Editing a nanobody against ribosomal protein bS6

The binder covered a face of beta strands and an adjoining loop on small ribosomal subunit protein bS6, from the Terrabacteria group. This surface mixed aromatic, aliphatic and charged side chains. All structures and outcomes below came from prediction, and none from laboratory measurement.

Target sequence: MRQYELMCILNPDLEESRIDEIVNRFQEIVRNNGGEVQGVDKWGKKRLAYPIKRFHDGYYVVMNFTGNNELLKELDRIAKITEENLRHIIVRRD

Starting nanobody: QVQLQESGGGLVQAGGSLRLSCAASGRISSFYEMGWFRQAPGKEREFVTAIFIATGDTNYADSVKGRFTISRDNAKNTAYLQMNSLKPEDTAVYYCAGWEIGSKRPSFVEIYWGQGTQVTVSS

Backbone model:
Amino acid sequence: MRQYELMCILNPDLEESRIDEIVNRFQEIVRNNGGEVQGVDKWGKKRLAYPIKRFHDGYYVVMNFTGNNELLKELDRIAKITEENLRHIIVRRD
Amino acid sequence: QVQLQESGGGLVQAGGSLRLSCAASGRISSFYEMGWFRQAPGKEREFVTAIFIATGDTNYADSVKGRFTISRDNAKNTAYLQMNSLKPEDTAVYYCAGWEIGSKRPSFVEIYWGQGTQVTVSS
């Protein structure tokens, strides 16, 4: 088990309830694949350095978690097919 | 402190090519993305291209698609910009950028900038 950080940039126009649904789904993927969620930080809406899918702002969320390669592949797969997710990155923190 | 150093700028005739380099130095950086912006005289800095370091995924401004190619050499902590079919409109100072996730809570994306390198395309 290694420590990771997921950063997502979500559609900035989402209602808070939809943001919570997306974040909860990512947390469930971690837990259901043998990981542990260590924290979630909603950084909120920020101006992007460049437009992504024509958005000039994005809603940033950071999740810290433990997991393995299989978990990362599944989390990456689900993040990629989540329409409201403009970009994401997973980095190792240990 | 991380420093970004651009190189490869210069004067070139329209239709020509240049290759820019951007090397990160100082502390070992953990950039997840590197890229290029440019600023022409009297204009705001605009995005040119960027590359995800881990995956190689790229993004291009519409104005440079098909003419510019970004690449990276992870072993050297360096990003490259191959600029082909250059036009006078590409004349600008080109700035390298690096994106890093900050280490303190709450975490932020931090953007590091190089000092810039001049590209001049003559007709």
């Amino acid at each position: 088990m290694r420590q990771y950080e997921l950063m997502c940039i979500l559609n900035p126009d989402l209602e808070e309830s939809r943001i919570d649904e997306i974040v909860n789904r990512f947390q469930e993927i971690v837990r259901n694949n043998g990981g542990e969620v260590q924290g979630v930080d909603k950084w909120g809406k920020k101006r992007l350095a460049y437009p992504i899918k024509r958005f000039h702002d994005g809603y940033y969320v950071v999740m810290n978690f433990t997991g393995n390669n299989e978990l990362l592949k599944e989390l990456d797969r689900i993040a990629k097919i989540t329409e409201e997710n403009l970009r994401h990155i997973i980095v190792r923190r240990d | 402190q991380v420093q970004l150093q651009e190189s490869g700028g210069g004067l070139v005739q329209a239709g020509g090519s240049l290759r820019l380099s951007c090397a990160a130095s100082g502390r070992i950086s953990s950039f997840y993305e590197m890229g290029w912006f440019r600023q022409a005289p009297g204009k705001e800095r605009e995005f040119v291209t960027a590359i995800f370091i881990a995956t190689g995924d790229t993004n291009y401004a519409d104005s440079v698609k098909g003419r510019f190619t970004i690449s990276r050499d992870n072993a050297k902590n360096t990003a490259y910009l191959q600029m082909n079919s250059l036009k006078p409109e590409d004349t600008a100072v080109y700035y390298c950028a690096g994106w890093e996730i900050g280490s303190k809570r709450p975490s932020f994306v931090e953007i590091y900038w190089g000092q810039g390198t001049q590209v001049t395309v003559s007709s």

Residues are numbered sequentially along each chain, not by an antibody scheme. Each round edited the binder's parent sequence, meaning the best design up to that point, and was compared with it.

Round 1 changed isoleucine 101 to serine in CDR3, where the isoleucine had rested against target Met7. Relative to the parent sequence, predicted affinity was lowered. The variant could not be placed reliably on the target, probably because serine was too small and polar to cover the methionine.

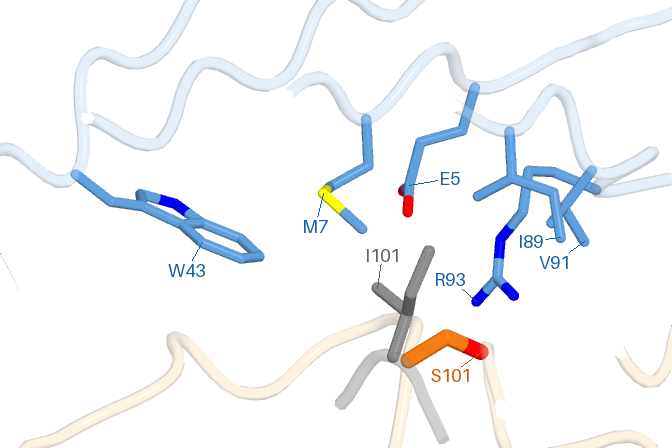
Isoleucine 101 to serine near target Met7, Trp43 and Ile89, with the old side chain gray, the new one orange and target residues blue. Throughout, dashed lines are the polar contacts of just the one model drawn; the discussion ignores those that don't recur across predictions.

Round 2 changed tyrosine 32 to serine in CDR1, and arginine 105 to tyrosine and valine 109 to arginine in CDR3. Tyr32 had touched target Met7 and Ile89, and Val109 target Met7 and Tyr60. Arg105 had formed a salt bridge with target Asp41 and a hydrogen bond with target Asn64. Once these edits were in the sequence, expected affinity was lower. No dependable binding mode emerged. Lost nonpolar cover and the lost salt bridge were both plausible causes.

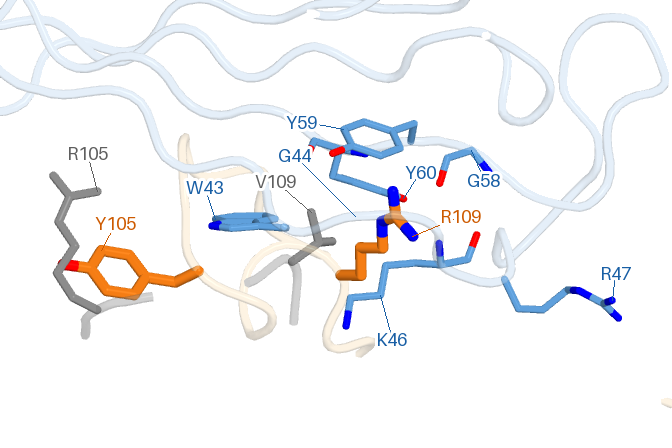
Valine 109 to arginine and arginine 105 to tyrosine, laid onto the earlier pose near target Trp43, Lys46 and Tyr60.

Round 3 changed phenylalanine 52 to arginine in CDR2, where the ring had lain against target Arg87. The binder bearing this edit was predicted to underperform the parent sequence, and its placement was uncertain. An aromatic ring can stack against arginine, whereas a second arginine probably brought repulsion.

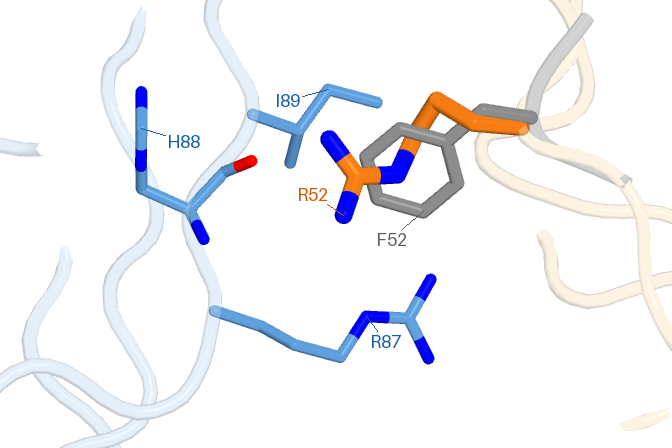
Phenylalanine 52 to arginine, laid onto the earlier pose beside target Arg87, His88 and Ile89.

Round 4 changed phenylalanine 52 to aspartate, asparagine 59 to leucine in CDR2, and phenylalanine 108 to isoleucine in CDR3. Besides Phe52's contact with target Arg87, Asn59 had grazed target Tyr50 and Phe108 target Trp43. This binder was a weaker predicted hit than the parent sequence, with no reliable pose. Opposite charges at position 52 had now both fared poorly, suggesting a need for the ring, although the accompanying edits clouded that inference.

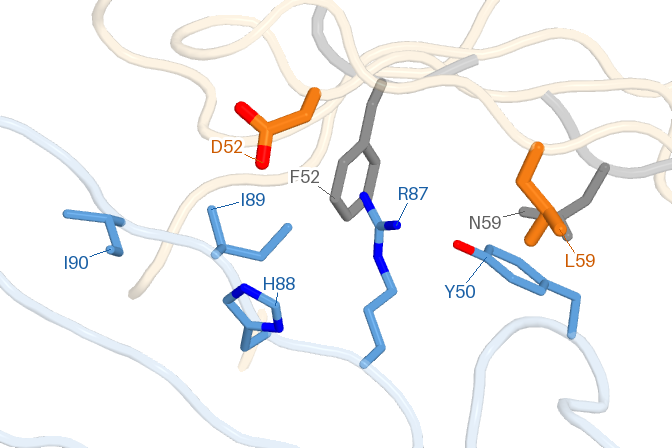
Phenylalanine 52 to aspartate and asparagine 59 to leucine near target Tyr50, Arg87 and Ile89.

Round 5 changed isoleucine 101 to arginine, serine 107 to glycine and valine 109 to isoleucine, all in CDR3. Ile101 had touched target Met7, Val109 target Met7 and Tyr60, and Ser107 target Trp43, including through a backbone hydrogen bond. In the model, the variant seemed to bind about as strongly as the parent sequence, which was retained. Arg101 lay against target Trp43 and formed a salt bridge with target Glu5, but approached the like-charged target Arg93. Gly107 made a backbone hydrogen bond to target Lys46, and Ile109 met target Trp43 and Tyr60. Gains and losses may have cancelled, with arginine's long chain supplying bulk that serine had lacked at 101.

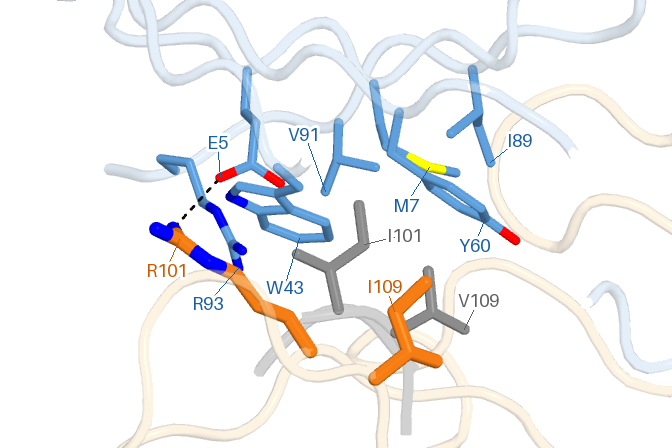
Isoleucine 101 to arginine and valine 109 to isoleucine near target Glu5, Met7, Trp43, Tyr60 and Arg93.

Round 6 changed proline 106 to tryptophan in CDR3, where the proline had only brushed target Trp43. Predicted affinity was neither raised nor lowered, and the parent sequence stood. Trp106 found no lasting partner, and binder Ser107 lost its backbone hydrogen bond to target Trp43. The added bulk apparently had nothing to rest against.

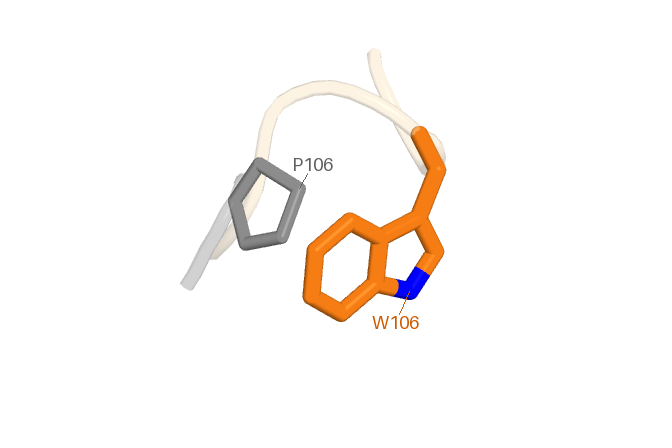
Proline 106 to tryptophan, with the old binder laid onto the new pose and no target residue close enough to draw.

Round 7 changed tyrosine 32 to methionine, glutamate 33 to lysine and serine 107 to glycine. Tyr32 had touched target Met7 and Ile89, and Ser107 target Trp43. Glu33, in CDR1, had made a hydrogen bond to target Tyr50 and a salt bridge with target Arg87. With these edits in place, expected affinity was lower, and the complex was poorly defined. Reversing the charge beside target Arg87 was a likely contributor.

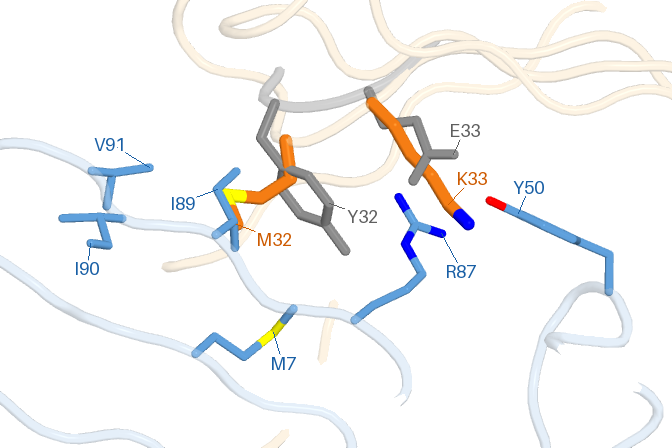
Tyrosine 32 to methionine and glutamate 33 to lysine, laid onto the earlier pose near target Met7, Tyr50 and Arg87.

Round 8 changed glutamate 33 to alanine, arginine 105 to tyrosine and phenylalanine 108 to tryptophan. Glu33 and Arg105 had paired with target Arg87 and Asp41 respectively, while Phe108 had skimmed target Trp43. The resulting binder underperformed the parent sequence in the prediction and had no dependable placement. Removing the charged partners of both target residues may have left it poorly anchored.

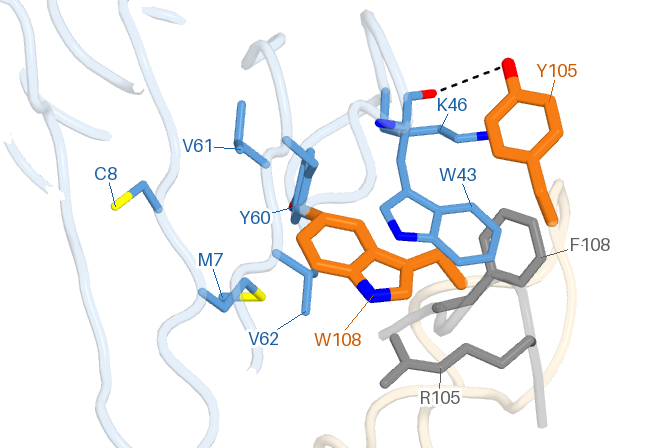
Phenylalanine 108 to tryptophan and arginine 105 to tyrosine near target Met7, Trp43, Lys46 and Tyr60.

Round 9 changed glutamate 33 to leucine, serine 107 to leucine and phenylalanine 108 to tryptophan. Glu33 had bonded to target Tyr50 and Arg87, and the other two had lain at target Trp43. The variant was a weaker computed hit than the parent sequence, again without a trustworthy pose. Added hydrophobic bulk apparently could not replace the glutamate's polar bonds, though it may also have done harm itself.

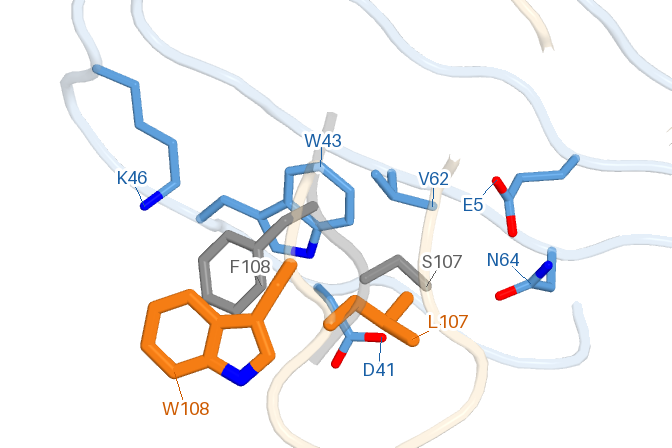
Serine 107 to leucine and phenylalanine 108 to tryptophan near target Asp41, Trp43 and Lys46.

Round 10 changed threonine 55 to asparagine in CDR2, and tryptophan 99 to phenylalanine and serine 107 to arginine in CDR3. Thr55 had lacked a stable contact, Trp99 had touched target Ala49 and Tyr50, and Ser107 target Trp43. This variant was predicted to bind far more strongly and became the parent sequence. Arg107 lay against target Trp43 and formed a salt bridge with target Glu5, despite the nearby target Arg93. Phe99 kept target Ala49, and Asn55 remained unengaged. Binder Ile101 gained target Trp43 and Ile89, and binder Phe108 gained target Tyr60. Arginine plausibly suited an aromatic ring flanked by acids, but its share of the gain was not isolated.

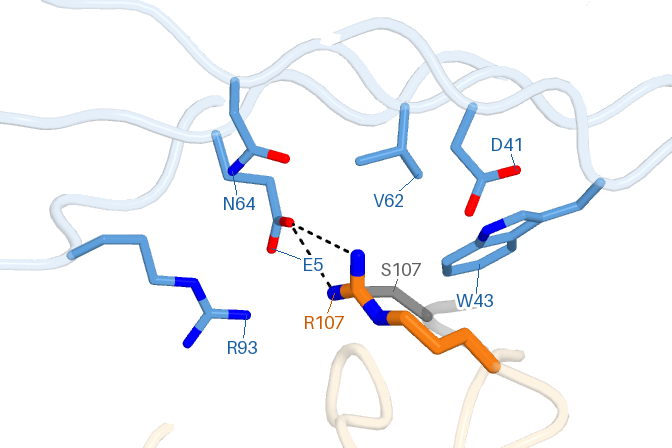
Serine 107 to arginine near target Glu5, Asp41, Trp43 and Arg93.

Round 11 changed arginine 107 to glutamine, phenylalanine 108 to leucine and isoleucine 111 to glutamate, all in CDR3. Arg107 had engaged target Glu5 and Trp43, Phe108 had touched target Trp43, Lys46 and Tyr60, and Ile111 had grazed target Ala49. Relative to the parent sequence, predicted affinity was sharply lowered. Gln107 merely brushed target Trp43, and Glu111 stayed marginal. Leu108 reached target Met7, Trp43, Tyr60 and Val62, yet this packing apparently did not offset the loss of the arginine's interactions.

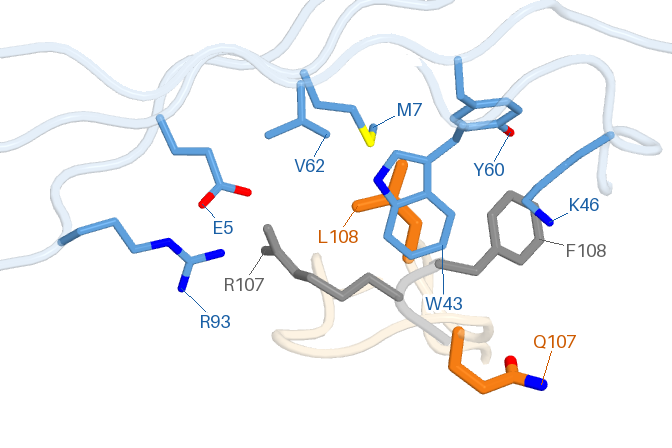
Phenylalanine 108 to leucine and arginine 107 to glutamine near target Glu5, Met7, Trp43 and Tyr60.

Round 12 changed arginine 107 to glycine, valine 109 to isoleucine and isoleucine 111 to threonine. Arg107 had engaged target Glu5 and Trp43, Val109 had touched target Met7, and Ile111 had grazed target Ala49. Once these edits were made, expected affinity was much lower. Ile109 added target Tyr60, but Gly107 and Thr111 held no lasting contact, and binder Ile101 lost target Met7 and Trp43. Removing the arginine may have loosened the loop.

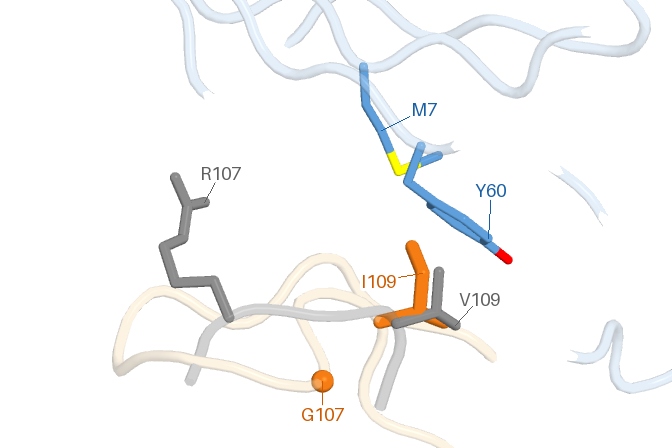
Arginine 107 to glycine and valine 109 to isoleucine, with the old binder laid onto the new pose near target Met7 and Tyr60.

Round 13 changed serine 29 to phenylalanine in CDR1, and phenylalanine 108 to histidine and glutamate 110 to aspartate in CDR3. Only Phe108 had made stable contacts, with target Trp43, Lys46 and Tyr60. The binder bearing these edits was predicted to outperform the parent sequence and replaced it. Phe29 and Asp110 stayed unengaged, and His108 only skimmed target Trp43 and Lys46. Binder Arg107, however, moved its salt bridge from target Glu5 to Asp41, left target Arg93 and gained a backbone hydrogen bond to target Lys46. Relief of repulsion may have helped, though which edit caused the shift was unclear.

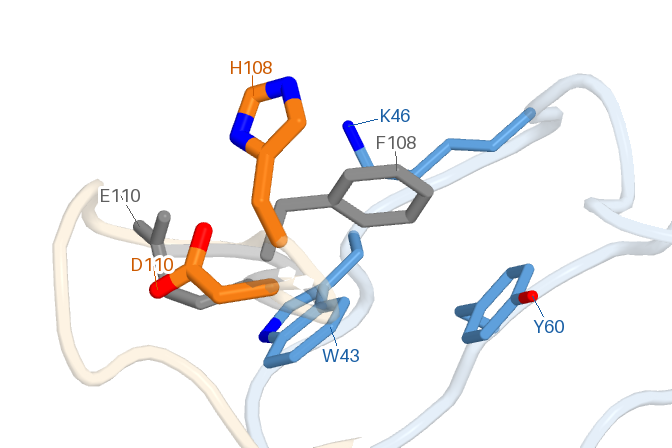
Phenylalanine 108 to histidine and glutamate 110 to aspartate, with target Trp43, Lys46 and Tyr60.

Round 14 changed phenylalanine 29 back to serine, phenylalanine 31 to leucine and arginine 107 to glycine. Neither CDR1 phenylalanine had held a stable contact, whereas Arg107 had engaged target Asp41, Trp43 and Lys46. This binder was a far weaker predicted hit than the parent sequence. Ser29 and Leu31 were unengaged, and Gly107 kept only the backbone bond to target Lys46. That pointed to the arginine side chain, although indirect CDR1 effects remained possible.

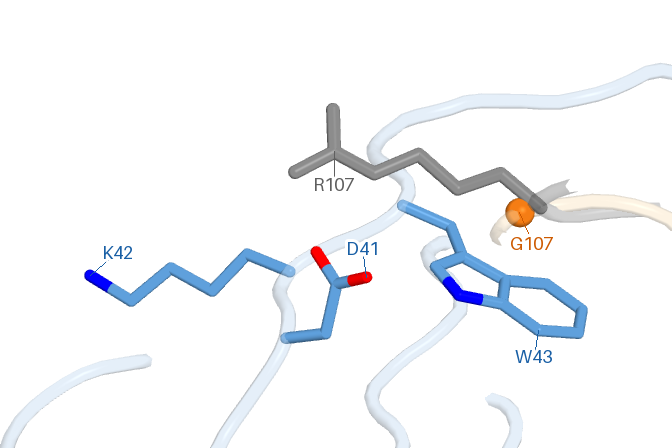
Arginine 107 to glycine beside target Asp41, Lys42 and Trp43.

Round 15 changed glutamate 33 to serine, asparagine 59 to leucine and valine 109 to methionine. Glu33 had bonded to target Tyr50 and Arg87, Asn59 had grazed target Tyr50, and Val109 had touched target Met7. In the model, the variant seemed to bind far less strongly than the parent sequence. Its placement was unreliable, as with each earlier removal of the acid at 33, suggesting that this charge helped orient the binder.

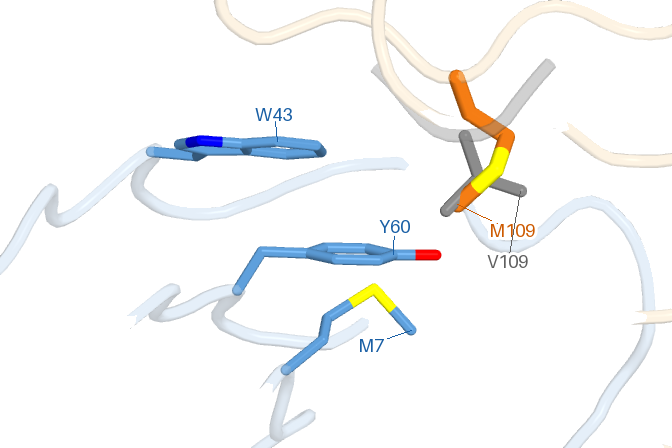
Valine 109 to methionine near target Met7, Trp43 and Tyr60.

Round 16 changed only valine 109 to isoleucine, where the valine had touched target Met7. Predicted affinity was raised, and the variant became the parent sequence. Ile109 kept target Met7 and reached target Trp43 and Tyr60, while binder Tyr32 lost target Ile89. The extra carbon probably filled this nonpolar patch better. Its benefit may have been masked by the accompanying edits in rounds 5 and 12.

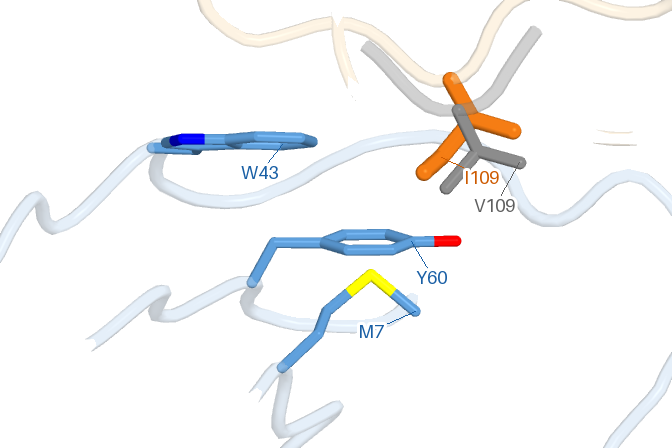
Valine 109 to isoleucine among target Met7, Trp43 and Tyr60.

Round 17 changed tyrosine 32 to arginine, aspartate 57 to glycine in CDR2, and arginine 107 to glutamine. Tyr32 had touched target Met7, Asp57 had grazed target Arg87, and Arg107 had engaged target Asp41, Trp43 and Lys46. With these edits in the sequence, expected affinity was lower. Arg32 touched target Val91 and approached the like-charged target Arg93. Gln107 kept the arginine's partners, but with a hydrogen bond in place of the salt bridge. Gly57 and binder Thr58 gained backbone hydrogen bonds to target Arg87, which apparently did not compensate for the poorer charge pairing.

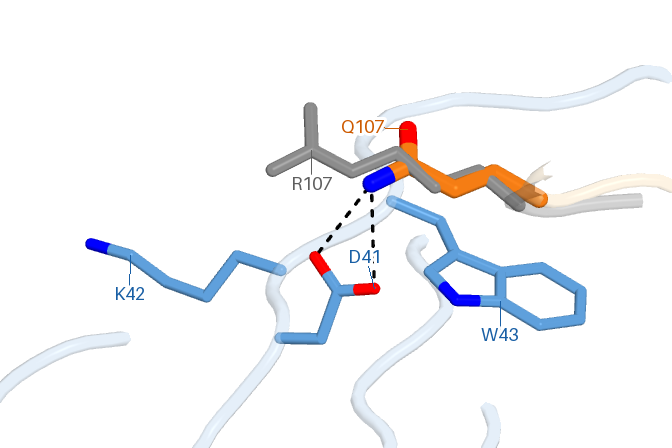
Arginine 107 to glutamine beside target Asp41, Lys42 and Trp43.

Round 18 changed glutamate 33 to aspartate, phenylalanine 99 to leucine and arginine 107 to glycine. Glu33 had bonded to target Tyr50 and Arg87, Phe99 had brushed target Ala49 and Tyr50, and Arg107 had engaged target Asp41, Trp43 and Lys46. This binder was predicted to underperform the parent sequence by a wide margin. Asp33 kept the glutamate's bonds and Leu99 met target Tyr50, but Gly107 made only glancing contact. The pose shifted, and binder Tyr32 left target Met7. Both the missing arginine and the shorter acid could have contributed.

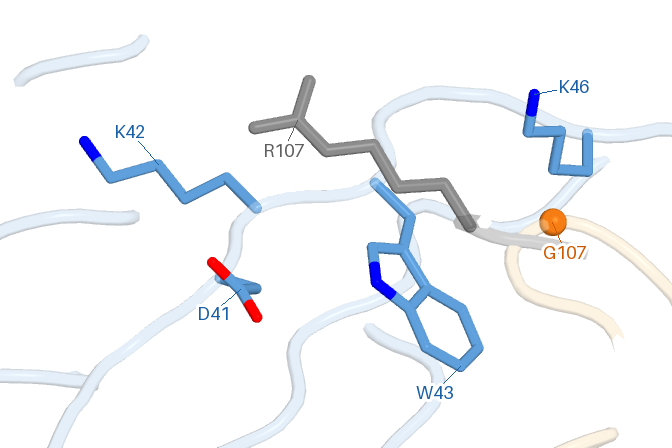
Arginine 107 to glycine near target Asp41, Trp43 and Lys46.

Round 19 changed phenylalanine 52 to glycine, isoleucine 101 to leucine and arginine 107 to glycine. Phe52 had covered target Arg87, His88 and Ile89, Ile101 target Met7 and Trp43, and Arg107 had engaged target Asp41, Trp43 and Lys46. The variant was a much weaker computed hit than the parent sequence. Gly52 only grazed target Arg87, Leu101 lost target Met7, and Gly107 kept just its backbone bond. These combined losses probably explained the drop.

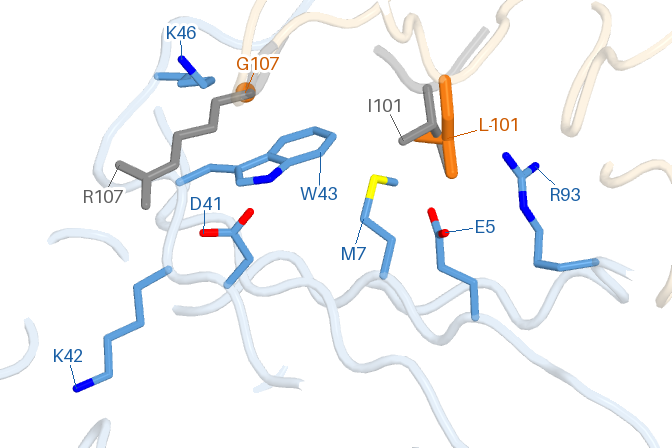
Isoleucine 101 to leucine and arginine 107 to glycine near target Met7, Asp41, Trp43 and Lys46.

The best design overall came from round 16. It was predicted to bind far better than the start, with a confidently modelled interface. It carried Asn55, Phe99 and Arg107 from round 10, Phe29, His108 and Asp110 from round 13, and Ile109.

Final nanobody: QVQLQESGGGLVQAGGSLRLSCAASGRIFSFYEMGWFRQAPGKEREFVTAIFIANGDTNYADSVKGRFTISRDNAKNTAYLQMNSLKPEDTAVYYCAGFEIGSKRPRHIDIYWGQGTQVTVSS

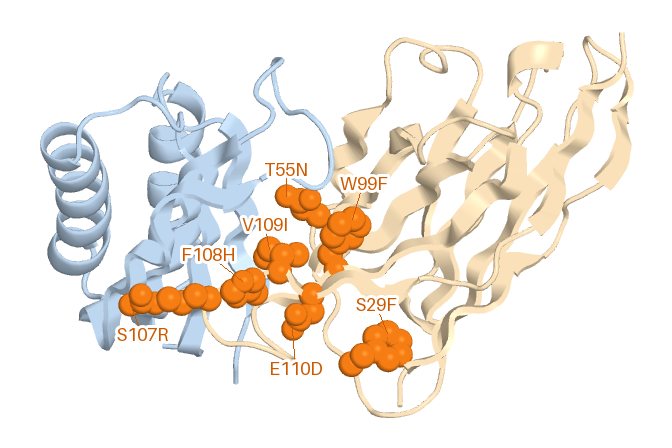
The whole final complex, with the target pale blue, the binder pale orange and side chains that differ from the start as orange spheres.

The predictions favored nonpolar cover over target Met7, Trp43 and Tyr60, supplied by binder Tyr32, Ile101 and Ile109. Isoleucine at 109 was the only gain isolated to a single edit. They also favored an arginine at binder position 107, lying against target Trp43 and pairing with target Asp41. Elsewhere they favored a glutamate at 33 to bond with target Tyr50 and Arg87, framework Phe47 against target Tyr50, and an aromatic ring at 52 over target Arg87, His88 and Ile89. The cases for Tyr32, Glu33 and Arg107 rested on combined edits and were less direct.

The predictions disfavored serine at binder position 101, a charge or glycine at 52, removal of the acid at 33, and replacement of Arg107 by glycine or glutamine. Positive charge close to target Arg93 was tolerated but appeared best avoided, and added bulk at 106 brought no predicted benefit.